# Shaping a minibinder for ketosteroid isomerase

The target is a ketosteroid isomerase from Myxococcia: MISQNAERGRRVGDRVCSGALLQALSLEESPMSIDLVLNSPETPARTASIRSMQLSMAGDAEGWLDLFAENAVVQDPYGPSPMDPEGKGQVGKAAIEKFCAAYIRPDTIRFEIRQTLNGNGACVNVGTIYAKRPDGTVAWNEVINIYEVDEAGKITLLRSYWDFEANQKSMF

The starting design is an 80-residue minibinder: MREVDLSGMPGVSPERESDNVFAYFVGDQLVAFVERVNEKYLKVDVYEEDDDGEAYLAGDEVVESYEEAREIIRKMDAKA

A model of the two together, with the target as the first chain:
Amino acid sequence: MISQNAERGRRVGDRVCSGALLQALSLEESPMSIDLVLNSPETPARTASIRSMQLSMAGDAEGWLDLFAENAVVQDPYGPSPMDPEGKGQVGKAAIEKFCAAYIRPDTIRFEIRQTLNGNGACVNVGTIYAKRPDGTVAWNEVINIYEVDEAGKITLLRSYWDFEANQKSMF
Amino acid sequence: MREVDLSGMPGVSPERESDNVFAYFVGDQLVAFVERVNEKYLKVDVYEEDDDGEAYLAGDEVVESYEEAREIIRKMDAKA
Repeated sequence: MISQNAERGRRVGDRVCSGALLQALSLEESPMSIDLVLNSPETPARTASIRSMQLSMAGDAEGWLDLFAENAVVQDPYGPSPMDPEGKGQVGKAAIEKFCAAYIRPDTIRFEIRQTLNGNGACVNVGTIYAKRPDGTVAWNEVINIYEVDEAGKITLLRSYWDFEANQKSMF
Repeated sequence: MREVDLSGMPGVSPERESDNVFAYFVGDQLVAFVERVNEKYLKVDVYEEDDDGEAYLAGDEVVESYEEAREIIRKMDAKA
């Protein structure tokens, strides 16, 4: 089963992809979940943002996807990036399903939200995201998450602002 | 999961990282992880080297087949 290369460490620059095994940092035992600063009134957008982050951290992909309207857009990060070169975002549930499969998985992501603000039917969260990379290391970035919802409370926009290069170079 | 078919890419070697993850190398350079994320999807993370020779995540792509993952790896092999 394991290839001959898997029996030996293989170096990637000085960053170690040691042999067949990378030591994983477990996010499931972290003491922090959503740390919300409750300085805003309860609104549908705020409720949706809290559910989104809860379901993301639980890895509940079906529940997370169900939060979105059929014509929803996810822009994470907003603008062109290596993950979205044209910067159009994930438009519609079919595209969001692929995003969901890639990122909404157990023990993969954790949010520490320090502030939540409401305005004009939107909810803005400021905080830090921690995410486990495929090699088991943990990336992090400061983020602003913006949520908009329709009259039924379904998410129509999830827009995140963060710097891809800073995240890529991060070490937690 | 299984290895991506590497026929025609003799410089590419696989390394199993877990039951659902393989790493792919061109020489000593990490160029991709392929992960089975569910019954339908594979996630392919592509890596490049920075000026210091350190691998960095250059992007990712969700595909439905090993053939699609193979084509991504082939592009990385051609670049290396």

The site includes the target's helical stretch E97–Y103, nearby R105, the loop residues P82 and M83, the R133–D135 segment, and helical residues near both ends of the chain. The binder meets it mainly with β-strands.

All structures and binding changes here are computational predictions, not experimental observations. Each mutant is built on and compared with the current lead, the best design so far, and its substitutions are kept only where stated.

## The binder's strands 3 to 5

Do L57F and G59Y together improve or worsen binding? They are predicted to improve it, and the mutant becomes the current lead. On strand 5, F57 keeps leucine's backbone hydrogen bond to target Q168 and adds packing against R133 and F164. Y59 rests on target P82, which glycine only grazed. The binder shifts, bringing its Y47 into a hydrogen bond with target D135. The added aromatic surface probably helps, though neither substitution can take sole credit.

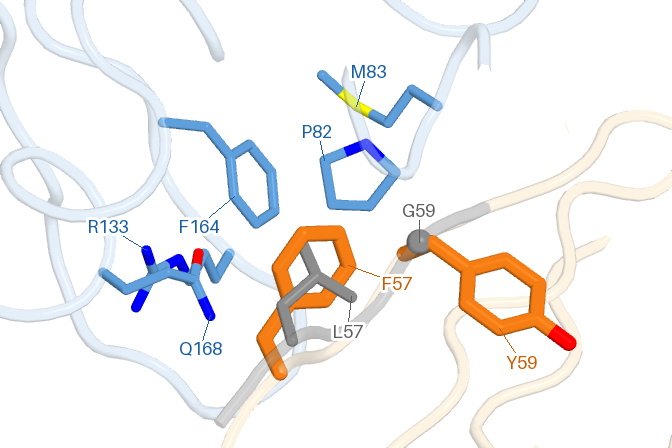
L57F and G59Y near target P82, R133, F164 and Q168, with old side chains gray, new ones orange and target residues blue. The close-ups each come from a single predicted structure, whose polar contacts are dashed; the text goes by what most predictions agree on, which may be fewer bonds.

What happens if we go with L30E and Y47A? Predicted binding gets weaker. Position 30, on strand 3, has no stable target contact either way. On strand 4, alanine gives up Y47's hydrogen bond and packing with target D135, and in the shifted pose binder F33 leaves target P134 and D135. This points to Y47A, without isolating it.

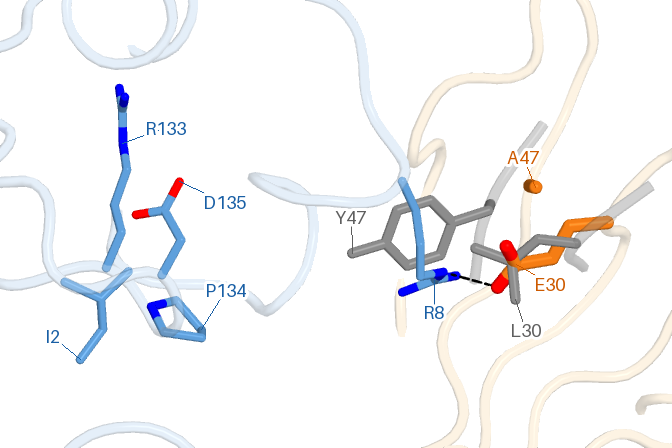
L30E and Y47A, with target R133, P134 and D135.

Does A55Q push affinity up or down? Neither direction, the model suggests. This strand 5 alanine only brushes target N5, and after the binder shifts, glutamine merely skims R11, V12 and G13. The longer side chain finds no firm partner.

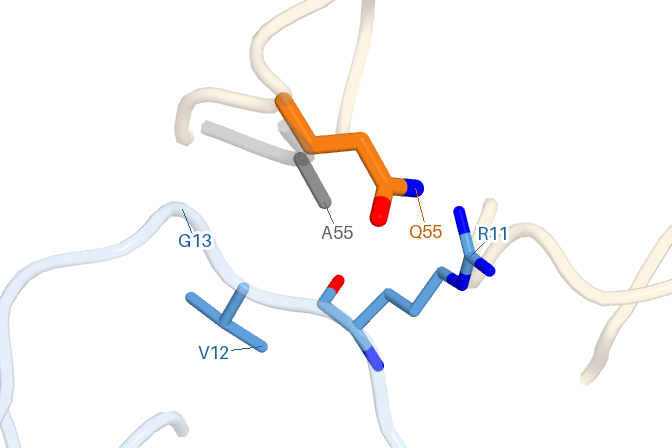
A55Q near target R11, V12 and G13, with the old binder laid onto the new pose.

## The target's E97–Y103 helix and the binder's strand 2

Does Y41A weaken binding? Yes, it is predicted to. From strand 4, Y41 lies against target E97, K98 and A101 and hydrogen-bonds to E97. Alanine holds none of these contacts, and the pose moves. A methyl group seems too small to replace a ring covering the helix surface.

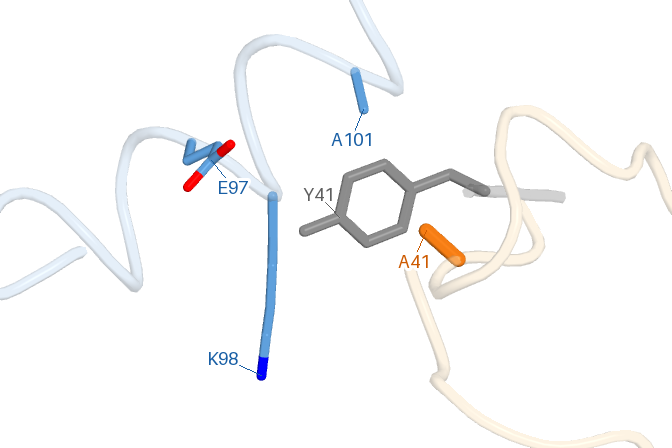
Y41A beside target E97, K98 and A101.

Is binding preserved, improved or reduced following V37W? Greatly reduced, in the prediction. On strand 3, valine fits against target A101 and R105. With tryptophan, the binder cannot be placed reliably, so its new contacts are unknown. The large indole may simply not fit.

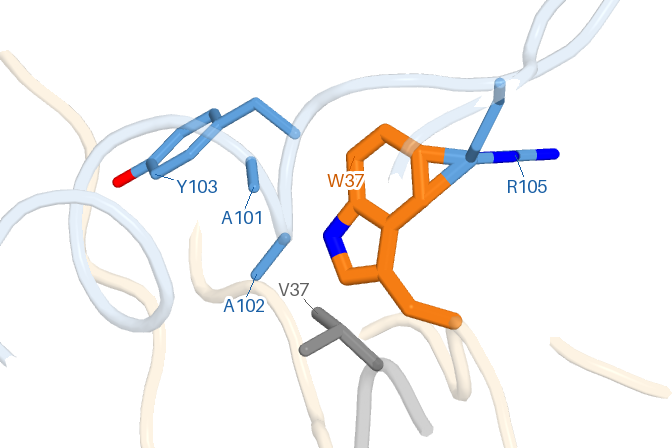
V37W with target A101, A102, Y103 and R105.

Can you tell me whether F25Y improves or worsens binding? Neither; it looks neutral in the model. In the current lead, this strand 2 phenylalanine has no lasting target contact, and tyrosine only grazes target I2. The added hydroxyl apparently has little to do.

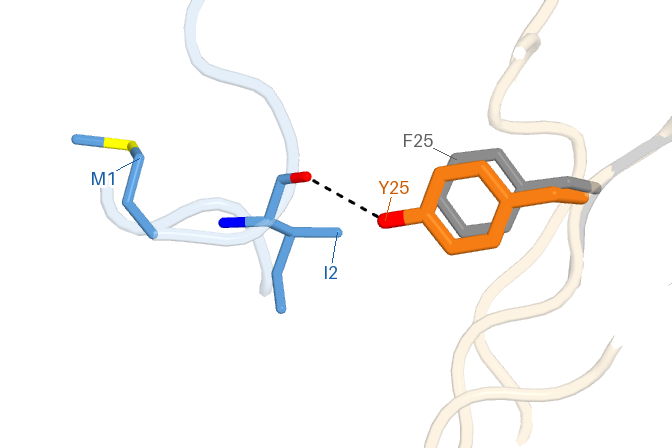
F25Y near target M1 and I2.

What happens to binding with V21L? It is predicted to improve, making this mutant the current lead. Valine, on strand 2, has no consistent contact, whereas leucine settles against target P134 as the pose adjusts. Its extra carbon plausibly provides the reach to meet proline's nonpolar ring.

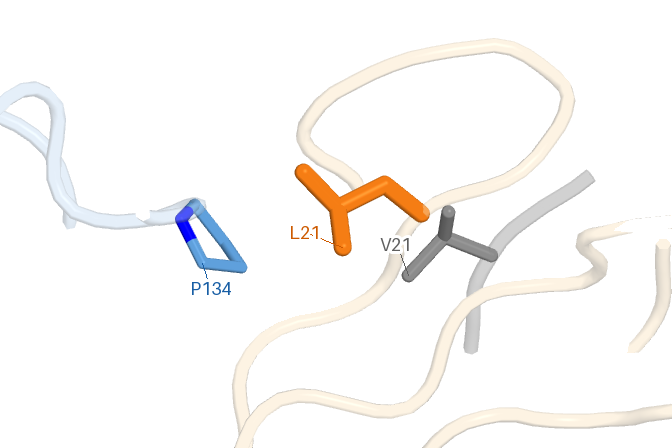
V21L beside target P134.

Would you say V62W pushes affinity up or down? Sharply down, by the model's estimate. Valine on strand 5 rests against target K98, while the tryptophan mutant yields no trustworthy bound arrangement. Crowding against the helix is a reasonable guess, as with V37W.

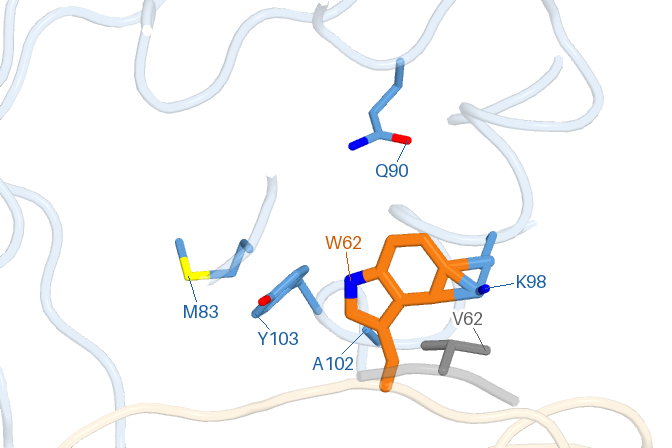
V62W with target M83, K98, A102 and Y103.

Do V37L and K75E weaken binding? No, predicted binding looks unaffected. Leucine extends valine's contact with target A101 to A102 and R105, but binder K40 loses its salt bridge to target E97, and binder Y41 its hydrogen bond there. Gains and losses may cancel. Position 75, in the binder's helix, makes no regular contact with either charge.

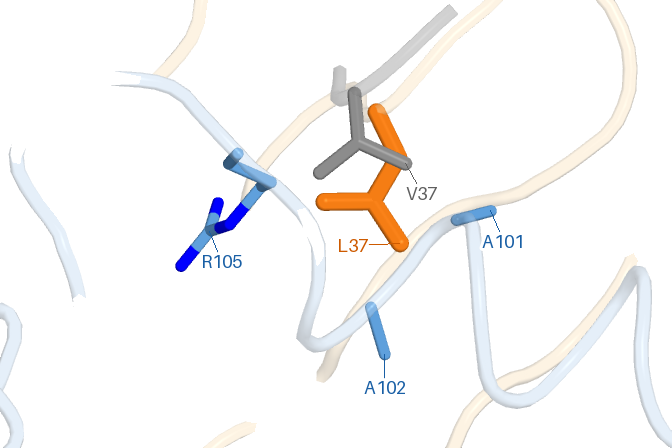
V37L beside target A101, A102 and R105.

Is binding preserved, improved or reduced following F25R? Preserved, the model predicts. The pose changes, but arginine engages the target no more steadily than phenylalanine. Along with F25Y, this suggests a tolerant position.

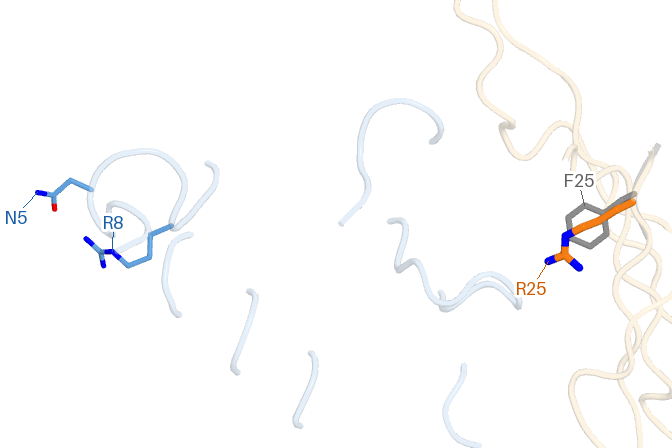
F25R with target N5 and R8.

## Around the target's A102 and Y103

Does K43M improve or worsen binding? It worsens predicted binding. On strand 4, lysine lies against target A102, close to the like charge of target R105. Methionine removes that apparent repulsion, keeps A102 and adds packing with target Y103. These contacts look favorable and do not explain the decline.

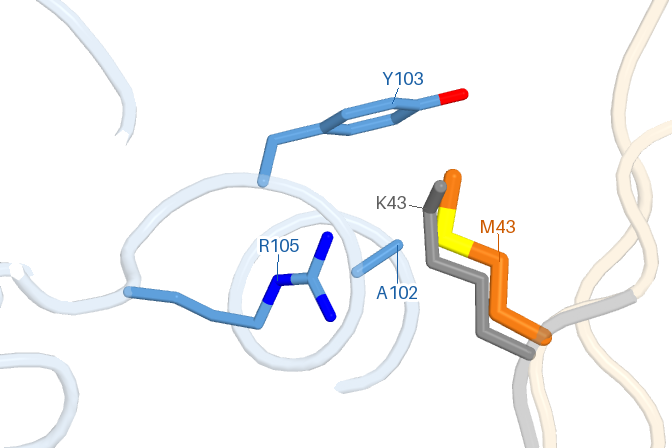
K43M beside target A102, Y103 and R105.

What happens if we combine Y59H and D60R? Binding is expected to weaken. Histidine still meets target P82. At the next strand 5 position, arginine keeps aspartate's packing with target Y103 but trades the hydrogen bond to it for one to the backbone of target A102. The binder shifts, and its Y41 loses the bond to target E97. The smaller ring, the longer and oppositely charged side chain, or both could be responsible.

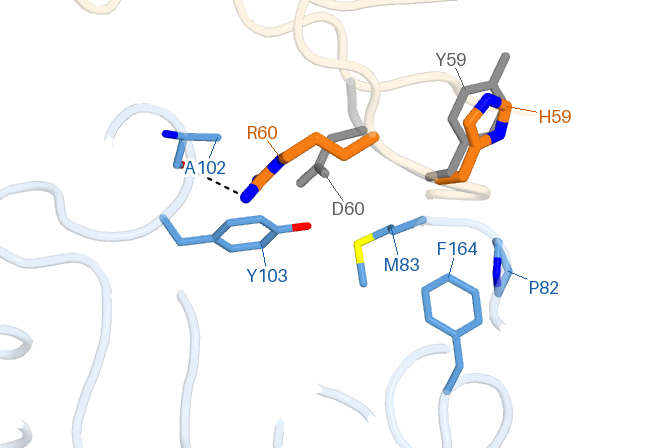
Y59H and D60R with target P82, M83, A102 and Y103.

In your opinion, do L21F and K43L push affinity up or down? Far down, according to the prediction. Phenylalanine retains leucine's contact with target P134, but L43 only skims target A102 and R105, losing lysine's packing. Binder Y41 also loses its hydrogen bond to target E97. The K43M result makes lysine's removal a likely contributor, though L21F may share the blame.

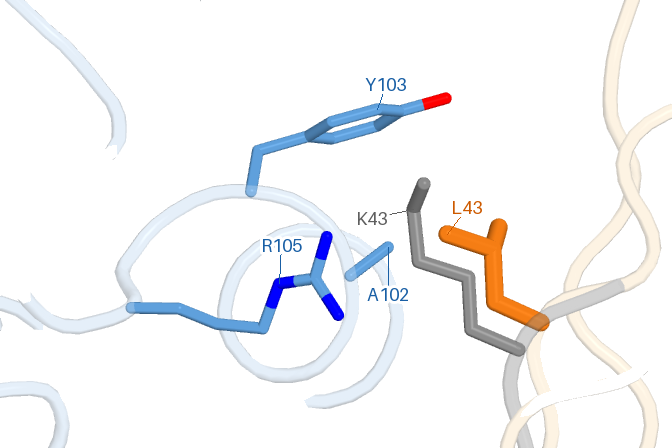
K43L near target A102, Y103 and R105.

## A binder loop near the target's N-terminal helix

Does D28I weaken binding? No, computed binding stays about the same. The loop aspartate has no persistent target contact, and isoleucine makes only glancing contact with target R8. A hydrophobic side chain probably gains little with so little to bury itself against.

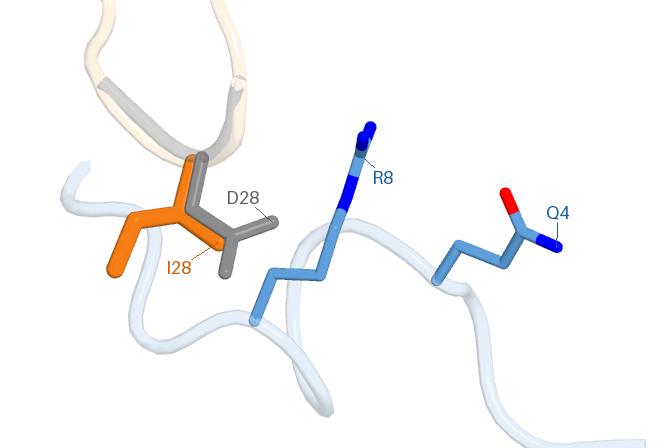
D28I with target Q4 and R8.

## The binder's strands 4 and 5

Is binding preserved, improved or reduced following F57D? Reduced, in the model. In the current lead, phenylalanine sits against target M83, R133 and F164. Aspartate keeps only R133, and binder L21 comes away from target P134. A negative charge near arginine apparently cannot replace the ring's nonpolar packing.

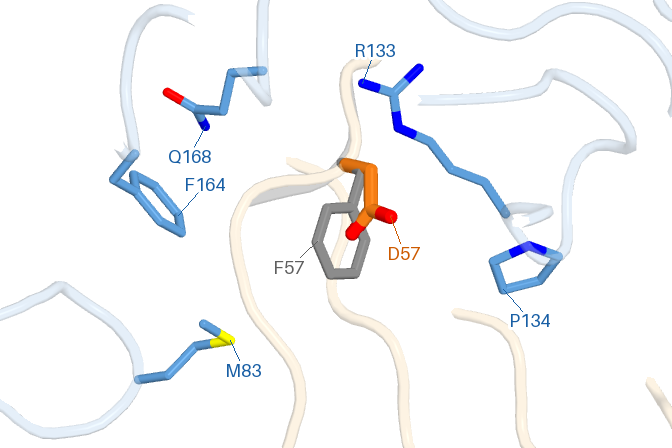
F57D with target M83, R133, P134 and F164.

Can you tell me whether Y41N with D45N improves or worsens binding? The pair is predicted to worsen it greatly. N41 only brushes target K98 and A101, losing tyrosine's packing and hydrogen bond. The pose shifts, and binder K40 loses its salt bridge to target E97. Farther along strand 4, N45 meets target P134 as aspartate did. Given Y41A, the missing ring is the likelier cause, although D45N is not tested alone.

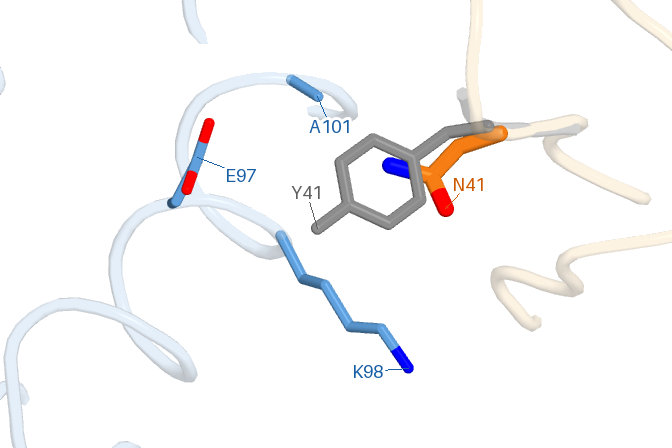
Y41N beside target E97, K98 and A101.

What happens to binding if we go with Y47K? It gets much weaker in the prediction. Lysine might seem a natural partner for target D135, yet it forms no stable contact, and tyrosine's hydrogen bond and packing vanish. As the binder moves, its L21 and D45 leave target P134, and its F57 leaves target F164. Y47 may therefore help seat this whole region.

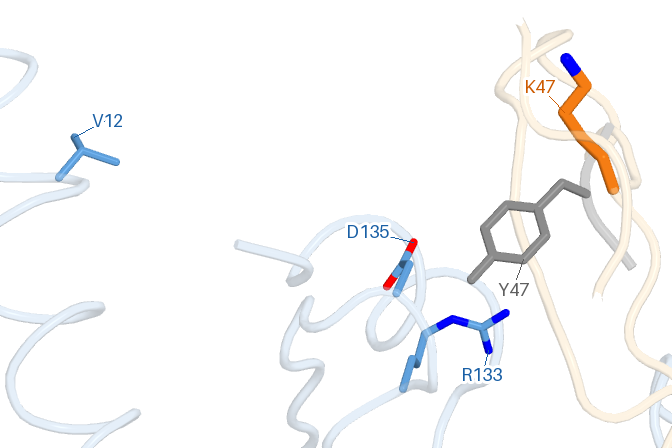
Y47K with target V12, R133 and D135.

Does D45S push affinity up or down? Up, the model predicts, and this mutant becomes the current lead. Serine only grazes target P134, where aspartate packed. Elsewhere, binder K43 gains a hydrogen bond to the backbone of target A102 and binder D60 meets target M83, while binder Y41 lets go of target E97. The local contact does not explain the gain; a smaller, neutral residue may let the surrounding interface settle better.

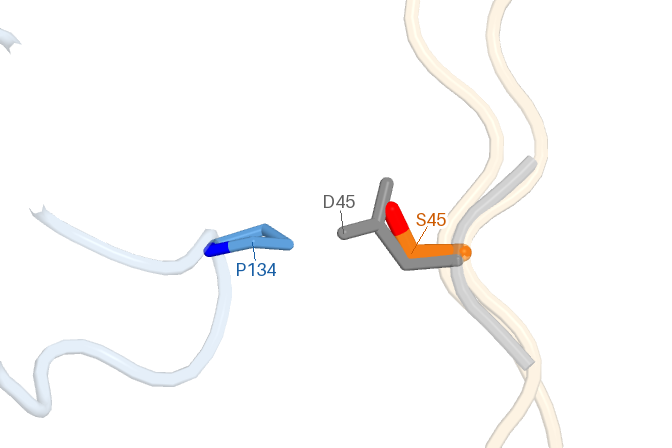
D45S beside target P134.

## What the target wants from a binder

The best design overall carries V21L, D45S, L57F and G59Y, has a confidently modelled interface, and is predicted to bind far better than the start: MREVDLSGMPGVSPERESDNLFAYFVGDQLVAFVERVNEKYLKVSVYEEDDDGEAYFAYDEVVESYEEAREIIRKMDAKA

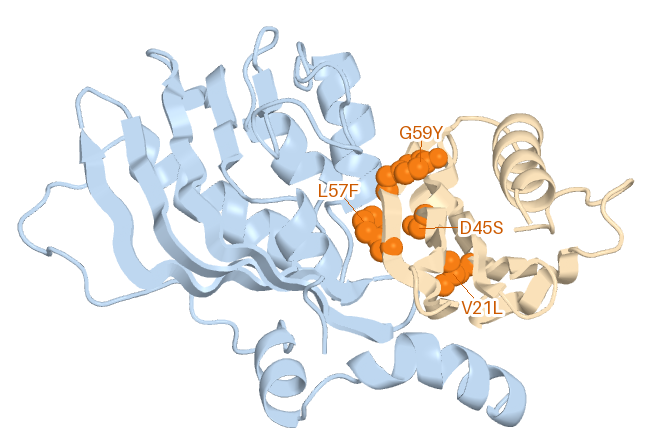
The final complex, with the target pale blue, the binder pale orange and side chains that differ from the start as orange spheres.

The predictions favor aromatic binder residues at several places: Y41 against target K98 and A101, Y47 hydrogen-bonded to target D135, F57 against target R133, and Y59 on target P82, although Y59 is never tested alone. Y41's packing seems to matter more than its hydrogen bond, which the best design lacks. Beside target P134, they favor leucine at binder position 21 and a small, neutral serine at 45.

Along the target's E97–Y103 helix, they favor modest aliphatic residues on the binder, valine or leucine at 37 and valine at 62. They also support keeping binder K43, despite the nearby positive charge, and, less certainly, binder D60 for its bond to target Y103.

They argue against tryptophan at binder positions 37 and 62, hydrophobic replacements for K43, and removing the rings at 41, 47 or 57, even for a seemingly complementary charge. The substitutions tried at binder positions 25, 28 and 55 make little predicted difference.